Notebook: single replacements in a nanobody against a CDI immunity protein

The target is a CDI immunity protein domain-containing protein from Bacillales; the sequence may be one domain of it.

Target sequence: MDNEIYYVKDTQEKVKNMEAYYNTLGYGYFLEALNEFKNGKGFGIGYTSCYFATECTPNDEEYFGDTGVNFTTTPPVTGTEVHSIVDYKVFFEYLLKIAQEYLSIFPEDKLIVEGDLAQIKKRLGIEIRK

Starting nanobody, numbered sequentially along the chain: QVQLVESGGGSVQPGGSLRLSCVVSGYTLSKLNPGWFRQVPGKGLEWVSGIDNFIGATYYADSVKGRFTISQDNAKNTVYLQMNSLKPEDTAMYYCAARPVVSRPRYSEDYWGKGTQVTVSS

Folding the sequences together gives this model.
Amino acid sequence: MDNEIYYVKDTQEKVKNMEAYYNTLGYGYFLEALNEFKNGKGFGIGYTSCYFATECTPNDEEYFGDTGVNFTTTPPVTGTEVHSIVDYKVFFEYLLKIAQEYLSIFPEDKLIVEGDLAQIKKRLGIEIRK
Amino acid sequence: QVQLVESGGGSVQPGGSLRLSCVVSGYTLSKLNPGWFRQVPGKGLEWVSGIDNFIGATYYADSVKGRFTISQDNAKNTVYLQMNSLKPEDTAMYYCAARPVVSRPRYSEDYWGKGTQVTVSS
């Protein structure tokens, strides 16, 4: 499977694919994914995954530049490998939304989640209005 | 060490049936998403069928729907492909492959068997 990759161009479709990733992740794997994100590493579940631009070099087949987060879905869920690349701000803003939803159900994890989010924000160099 | 070993290939007339097996060792099958791929010499790999062990779903390429059935036996750590109503165009090397259900992109790799030949001819 060294065949074609479809790169999503439509912004709404990219967001939907990012949402599908988190829906598959559920609450059961959220903390594990968050921990990998704070270490600059992606996380995959089933046929969906994400990874950071900093995990690739220009010689990698799947290289997509120096910045951003690539949300991937592979066959058989899709007909071909599908890549949805979002910038760090879009990634982090959605992550905050999911974290709020998570903490509404699991408030006992507040310190861990907020700590990991702070480290992710710092690692990605994101300036977000409080 | 993870190994995937296919068996059950062979020659059959059009309309016949074969059952492929893939024995997995070194990894618990229920924590993998296994599948079958095939390749005609000089052509690219074609995905045939797969199991998503995270959600419990099975998938088939359009070219095999209704004729092939994928299944697994967790006690034997084995994946199967029942191939019915075989056609000459099903002739290929069939590979078992598997991906961990939980993966670390860029650090996890898919596992592949060495393949078993299926030949459908008169």

Every structure and every statement about binding here is computed, with outcomes taken from a predicted score of the interface; nothing has been measured.

1. Candidate 1 carries proline 34 to serine, in CDR1 of the binder. By the score it is level with the starting design, which remains the running best. Pro34 only grazes the target's Tyr47, and Ser34 only grazes the target's Pro76, so neither side chain does much at the interface. Around it, binder Asn33 gains a hydrogen bond to the backbone of target Gly46, Trp47 gains one to the backbone of Pro76, and Tyr59 shifts its packing from Pro76 to Val77. These rearrangements bring no predicted benefit, and the contacts do not say why.

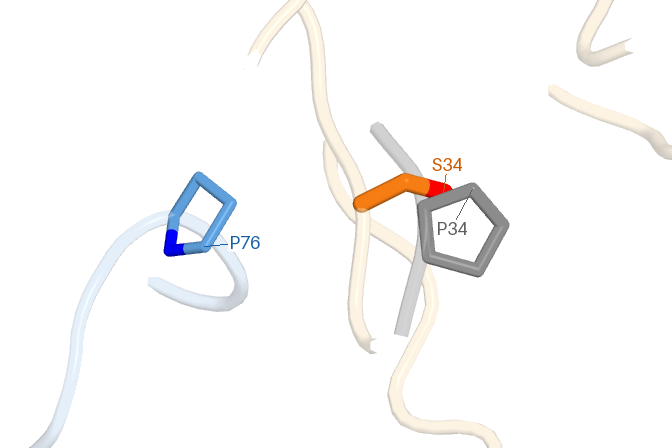
Proline 34 to serine, with the old side chain in gray, the new one in orange and the target's Pro76 in blue. Throughout, dashed lines are the polar contacts of just the one model drawn; the text goes by what most predictions agree on, which may be fewer bonds.

2. Candidate 2 carries serine 103 to phenylalanine, in CDR3. The modelled interface improves, and the replacement is carried forward into a new running best. Ser103 pairs backbone to backbone with the target's Gly44, on a strand, and its small side chain adds no contact of note. Phe103 keeps that pairing and also lays its ring against Gly44, Ile45 and Ser49. Binder Val102 gains contact with Ile45, while Arg99 loses its hydrogen bond to Thr74. A likely reason for the gain is that a large nonpolar ring covers strand surface that serine leaves open.

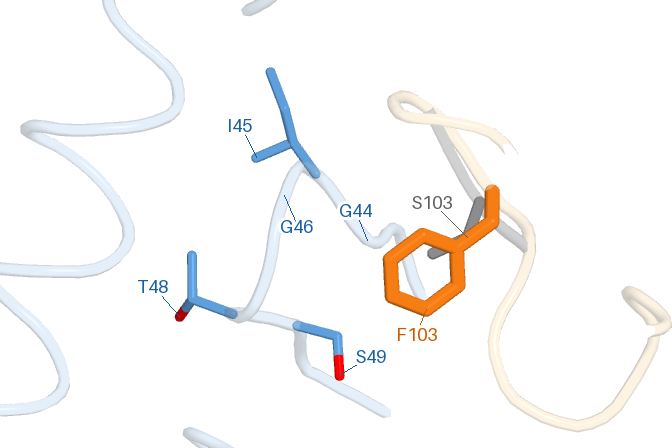
Serine 103 to phenylalanine, shown with the target's Gly44, Ile45, Gly46, Thr48 and Ser49.

3. Candidate 3 carries phenylalanine 103 to glutamate, at the same CDR3 position. It is inferior by the score, and Phe103 stays. The backbone pairing with target Gly44 survives, as does some packing on that glycine, but the contacts with Ile45 and Ser49 disappear. Elsewhere the binder gains a hydrogen bond from Asn33 to the backbone of Gly46 and packing of Trp47 on Val77, which do not make up the difference. The inference is that a charged side chain is a poor substitute for an aromatic ring beside a nonpolar residue such as Ile45.

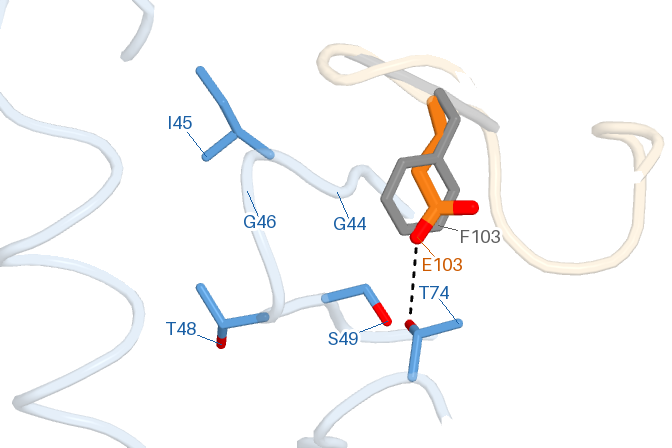
Phenylalanine 103 to glutamate, shown with the target's Gly44, Ile45, Gly46, Thr48, Ser49 and Thr74.

4. Candidate 4 carries tyrosine 59 to methionine, in CDR2. Predicted binding is essentially unchanged, and the running best keeps its tyrosine. Tyr59 rests on the target's Pro76, in a loop. Met59 still reaches Pro76 and touches Tyr47 as well. Both side chains are sizeable and can make nonpolar contact with a proline, which may be why the exchange costs nothing in the model; the extra contact with Tyr47 earns nothing visible either.

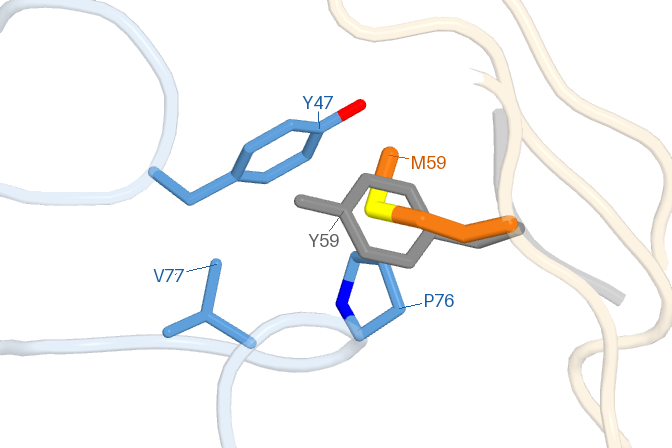
Tyrosine 59 to methionine, shown with the target's Tyr47, Pro76 and Val77.

5. Candidate 5 carries aspartate 52 to glycine, in CDR2. The modelled interaction becomes far weaker, and the aspartate is retained. Asp52 packs against the target's Tyr47, a loop residue; Gly52 has no side chain and hardly meets it. The replacement removes a negative charge along with the contact, so this candidate cannot tell which loss matters more. The listed contacts show Asp52 packing only, with no salt bridge or hydrogen bond to the target, so any role for the charge is an inference.

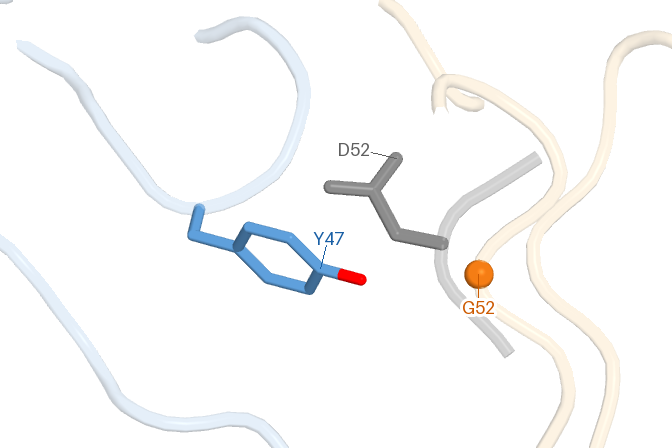
Aspartate 52 to glycine, shown with the target's Tyr47.

6. Candidate 6 carries phenylalanine 54 to valine, in CDR2. It is superior by the score, and Val54 joins Phe103 in the running best. Phe54 packs on the target's Thr24, Tyr29 and Ile45. Val54 is smaller and holds on to Thr24 and Ile45 while giving up Tyr29. The binder also loses the hydrogen bond between the backbone of Ile51 and Tyr47, and Arg106 no longer packs on Glu55. The contact list therefore shrinks while the prediction improves, so contacts alone do not explain the result. A compact nonpolar side chain may simply suit this spot better than a bulky ring.

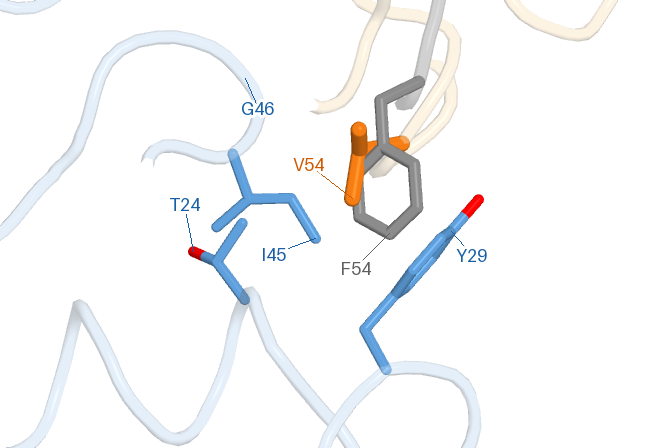
Phenylalanine 54 to valine, shown with the target's Thr24, Tyr29, Ile45 and Gly46.

7. Candidate 7 carries tyrosine 59 to lysine, again at the CDR2 position facing target Pro76. The predicted effect is negative, and Tyr59 remains. The tyrosine's packing on Pro76 is lost, and Lys59 settles on no part of the target. Lysine is long enough to reach across, but it is flexible and ends in a positive charge, and a proline offers that charge no partner. This is a plausible reason for the loss.

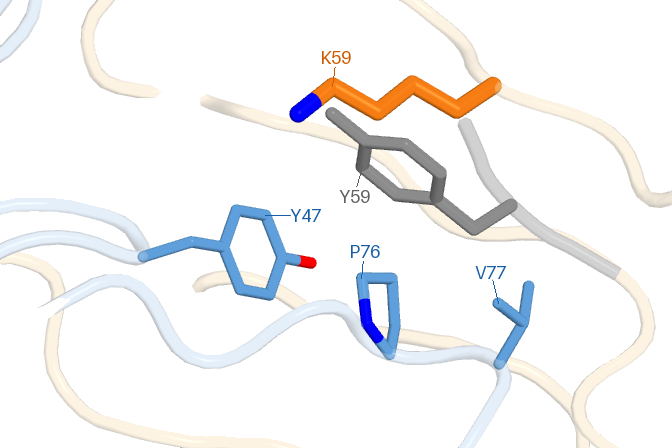
Tyrosine 59 to lysine, shown with the target's Tyr47, Pro76 and Val77.

8. Candidate 8 carries proline 105 to alanine, in CDR3. The modelled interface deteriorates, and the proline is kept. Pro105 lies against the target's Gly42, Phe43, Gly44, Ser49 and Tyr51, a patch formed by neighbouring strands and the loop beside them. Ala105 keeps none of these contacts in steady form. Nearby, Arg106 stops packing on Glu62, and Arg104 moves away from the like-charged Lys41, which should if anything be a relief. Alanine is nonpolar too, so the likeliest shortfall is size: it is too small to fill the space the proline ring occupies.

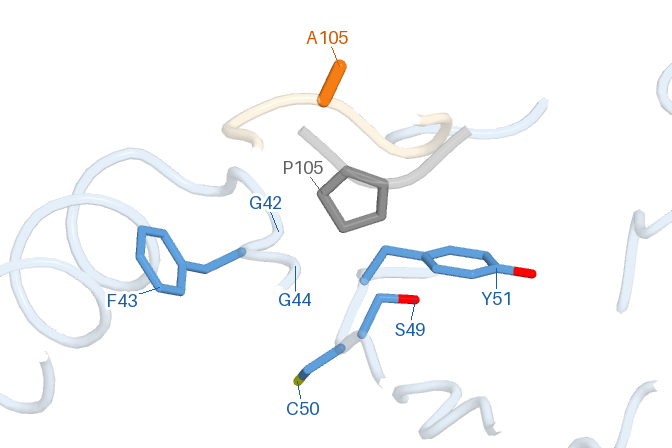
Proline 105 to alanine, shown with the target's Gly42, Phe43, Gly44, Ser49, Cys50 and Tyr51.

9. Candidate 9 carries aspartate 52 to glutamine, in CDR2. It ranks below the running best, which keeps Asp52. Here the contact with target Tyr47 is not lost: Gln52 packs on it and on Gly46 too. More contact thus accompanies a weaker prediction. Glutamine is longer than aspartate and has no charge, and either difference could be responsible, though the contacts do not settle which.

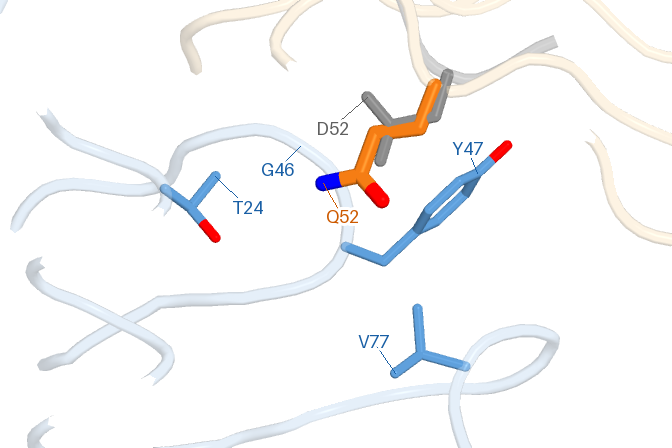
Aspartate 52 to glutamine, shown with the target's Thr24, Gly46, Tyr47 and Val77.

10. Candidate 10 carries valine 101 to tryptophan, in CDR3. Predicted binding is far weaker, and the valine stays. Val101 pairs backbone to backbone with the target's Gly46, and Trp101 preserves that pairing. Other contacts even appear, with Asn33 packing on Tyr47 and Arg106 on Glu55. Nothing in the contact list accounts for so large a drop. The much greater bulk of tryptophan is a reasonable suspect, since its side chain finds no target contact to repay the space it takes.

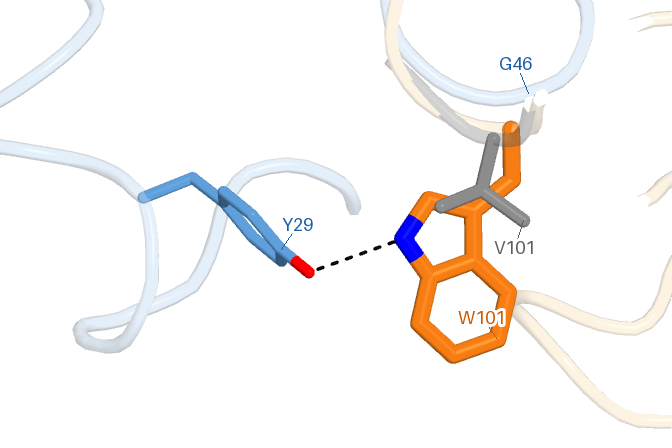
Valine 101 to tryptophan, shown with the target's Tyr29 and Gly46.

11. Candidate 11 carries proline 105 to serine, in CDR3. By the score it is far inferior, and Pro105 is kept. As with alanine, the packing on target residues Gly42, Phe43, Gly44, Ser49 and Tyr51 vanishes, Arg106 lets go of Glu62, and Arg104 leaves Lys41. Arg106 does pick up Glu55, without rescuing the prediction. Serine is small like alanine and polar besides, so it probably suits a place filled by a nonpolar ring even less.

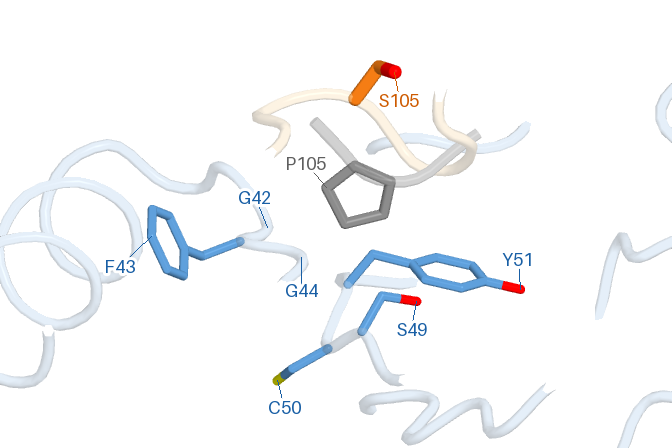
Proline 105 to serine, shown with the target's Gly42, Phe43, Gly44, Ser49, Cys50 and Tyr51.

12. Candidate 12 carries arginine 106 to histidine, in CDR3. The score barely distinguishes it from the running best, which keeps the arginine. Arg106 is richly engaged: it packs on the target's Tyr51, Cys56 and Glu62, makes a hydrogen bond to the backbone of Glu55 and forms salt bridges with Asp60 and Glu62. His106 retains Tyr51 and Glu62, with a hydrogen bond to the latter, and loses the rest. Tyr59 gains packing on Tyr47. One inference is that the arginine's salt bridges add little net benefit, because a charged group must give up water to form them.

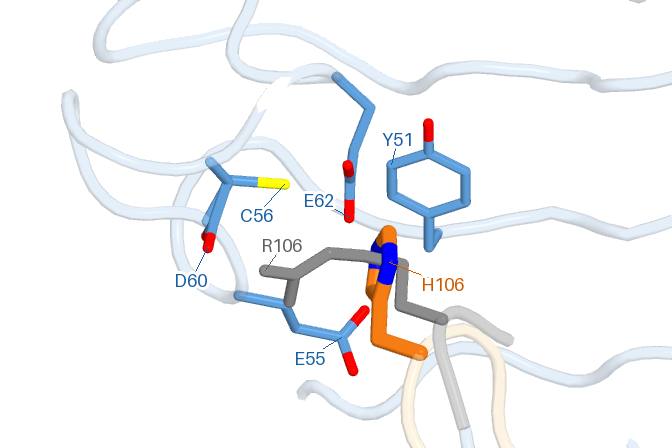
Arginine 106 to histidine, shown with the target's Tyr51, Glu55, Cys56, Asp60 and Glu62.

13. Candidate 13 carries isoleucine 51 to proline, in CDR2. The modelled interaction gets stronger, and Pro51 is carried forward with Phe103 and Val54. Ile51 scarcely meets the target's Tyr47 in the previous running best; with Pro51, a hydrogen bond between the binder's backbone at this position and Tyr47 is present. Val102 loses its packing on Ile45 in exchange. Proline's ring restricts the backbone, which may help hold this part of the loop in a suitable shape, though the contacts cannot prove it.

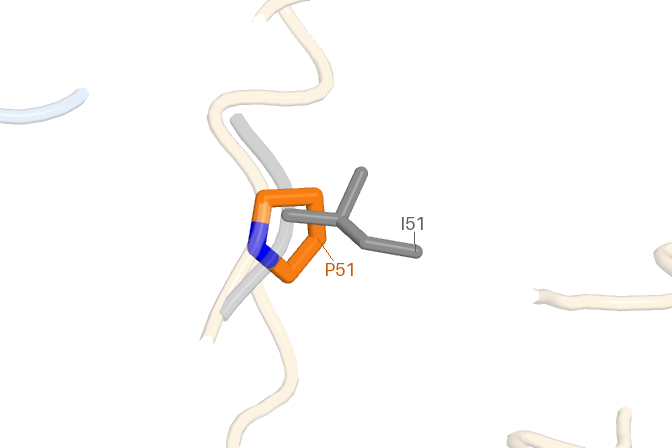
Isoleucine 51 to proline; no target residue is close enough to be drawn.

14. Candidate 14 carries asparagine 33 to phenylalanine, in CDR1. The predicted effect is strongly negative, and the asparagine remains. Asn33 packs on the target's Tyr47; Phe33 does the same and adds Gly46, while Val102 regains Ile45. Against this, Tyr59 loses Val77 and Arg104 loses its salt bridge with Glu55. The large ring may crowd a position that suits a smaller, polar side chain, but the direct contacts alone would not have predicted so steep a fall.

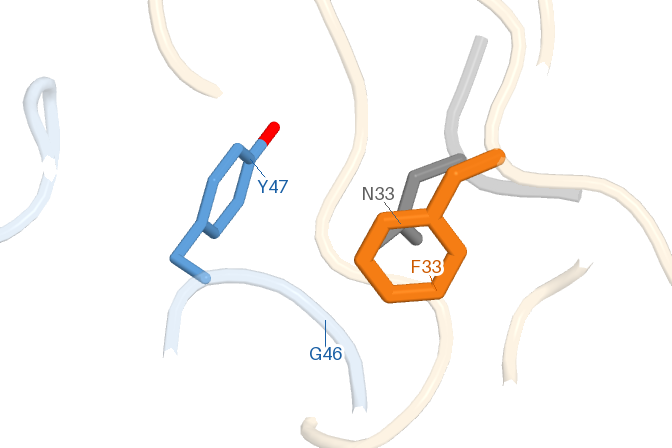
Asparagine 33 to phenylalanine, shown with the target's Gly46 and Tyr47.

15. Candidate 15 carries valine 54 to tryptophan, in CDR2. The modelled interface is worse, and Val54 is retained. Val54 touches the target's Thr24 and Ile45. Trp54 touches both, adds Tyr29 and makes a hydrogen bond to the backbone of Thr24. Val102 also gains Ile45, Arg104 exchanges a salt bridge with Glu55 for one with Glu36, and Arg106 loses its packing on Glu62. Despite the richer local contacts, the bulky aromatic scores lower, which again fits the inference that a compact side chain is preferred here.

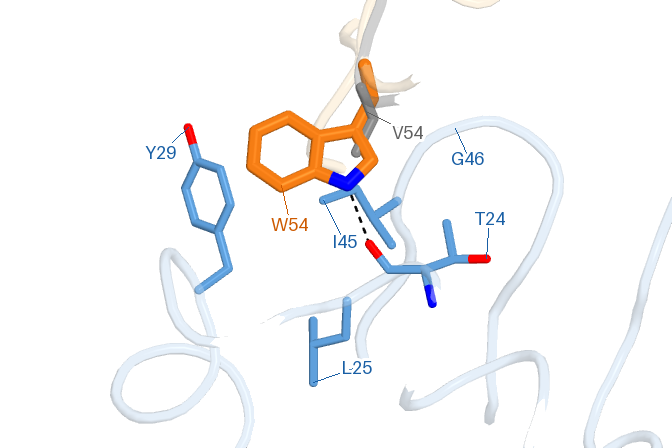
Valine 54 to tryptophan, shown with the target's Thr24, Leu25, Tyr29, Ile45 and Gly46.

16. Candidate 16 carries arginine 106 to glycine, in CDR3. Predicted binding holds steady, and the running best is left as it was. The whole set of arginine contacts goes, including the salt bridges with target Asp60 and Glu62, and Gly106 merely brushes Glu62. That so much can be removed without a visible penalty supports the inference that these charged contacts contribute little net benefit in the model.

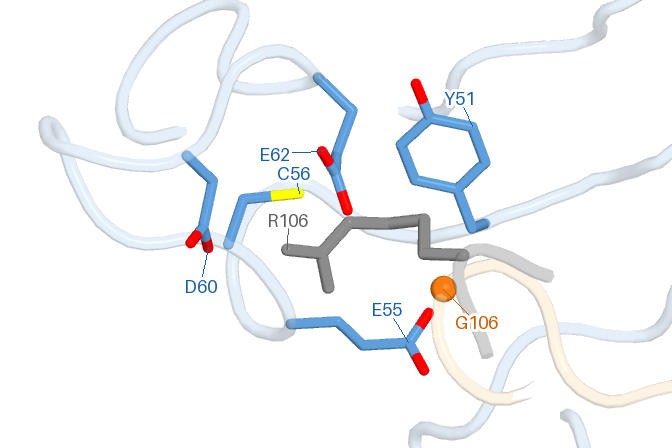
Arginine 106 to glycine, shown with the target's Tyr51, Glu55, Cys56, Asp60 and Glu62.

17. Candidate 17 carries valine 102 to isoleucine, in CDR3. It is on a par with the running best by the score, and the valine is kept. Val102 packs on the target's Tyr29 and Phe43, and Ile102 packs on the same pair. The two side chains are alike in shape and polarity, differing by one carbon, so a neutral result is unsurprising.

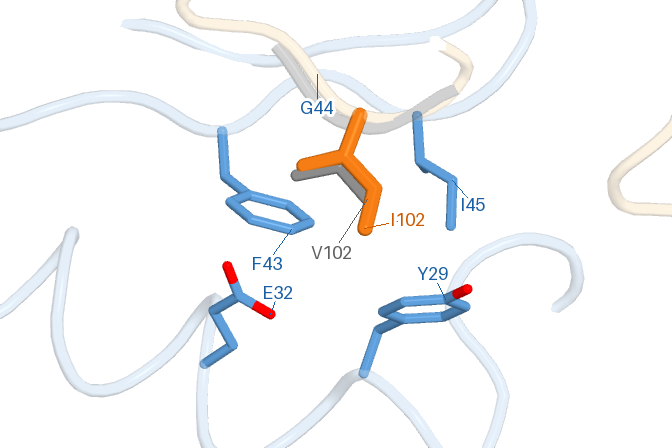
Valine 102 to isoleucine, shown with the target's Tyr29, Glu32, Phe43, Gly44 and Ile45.

18. Candidate 18 carries aspartate 52 to tyrosine, in CDR2. The modelled interaction is far weaker, and Asp52 stays. Tyr52 makes more contact than the aspartate: it packs on the target's Gly46, Tyr47 and Val77 and forms a hydrogen bond to the backbone of Tyr47, while Val102 gains Ile45. Added contact does not compensate. The new side chain is both uncharged and much larger, and either feature may be at fault.

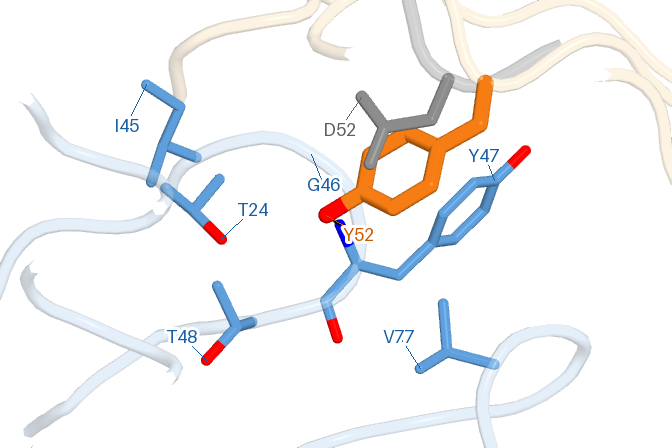
Aspartate 52 to tyrosine, shown with the target's Thr24, Ile45, Gly46, Tyr47, Thr48 and Val77.

The overall best is the running best left by candidate 13. It differs from the starting design by serine 103 to phenylalanine, phenylalanine 54 to valine and isoleucine 51 to proline, and its modelled interface is far superior by the score.

Final nanobody sequence: QVQLVESGGGSVQPGGSLRLSCVVSGYTLSKLNPGWFRQVPGKGLEWVSGPDNVIGATYYADSVKGRFTISQDNAKNTVYLQMNSLKPEDTAMYYCAARPVVFRPRYSEDYWGKGTQVTVSS

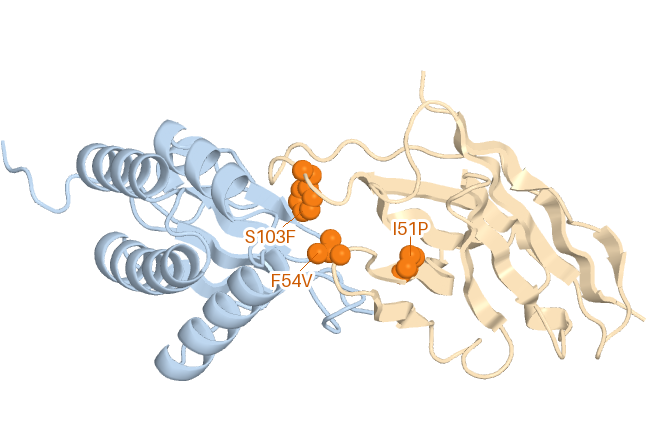
The whole final complex, with the target in pale blue, the binder in pale orange and the side chains that differ from the start as orange spheres.

What this target wants from a binder, as far as the predictions go, is close nonpolar cover along the strand around Gly44 and Ile45, with side chains of the right size beside it. At position 103 they favor a large aromatic such as phenylalanine over serine or glutamate, on top of the backbone pairing with Gly44. Position 105 favors proline, which fills a patch around Phe43 and Tyr51; small replacements lose it, and serine fares worse than alanine.

In CDR2, position 54 favors compact valine over phenylalanine or tryptophan, even though the aromatics touch more of the target. Position 51 favors proline over isoleucine. Position 52 favors aspartate: glycine, glutamine and tyrosine all score lower, whether contact with Tyr47 falls or rises. They share the loss of a negative charge, but differ in size as well, so the cause stays open. Position 59 needs a side chain that can rest on Pro76; tyrosine and methionine serve equally, and lysine does not.

Asparagine at 33 and valine at 101 are best left alone on this evidence, since the one large aromatic tried at each is heavily penalized. Position 102 accepts valine or isoleucine. Positions 34 and 106 look tolerant, and the striking salt bridges of Arg106 appear dispensable in the model.

The things to avoid are charge facing Ile45 or Pro76, bulky aromatics at 33, 54 and 101, and the assumption that more contacts mean a better design. Several candidates here gain contacts and still rank lower.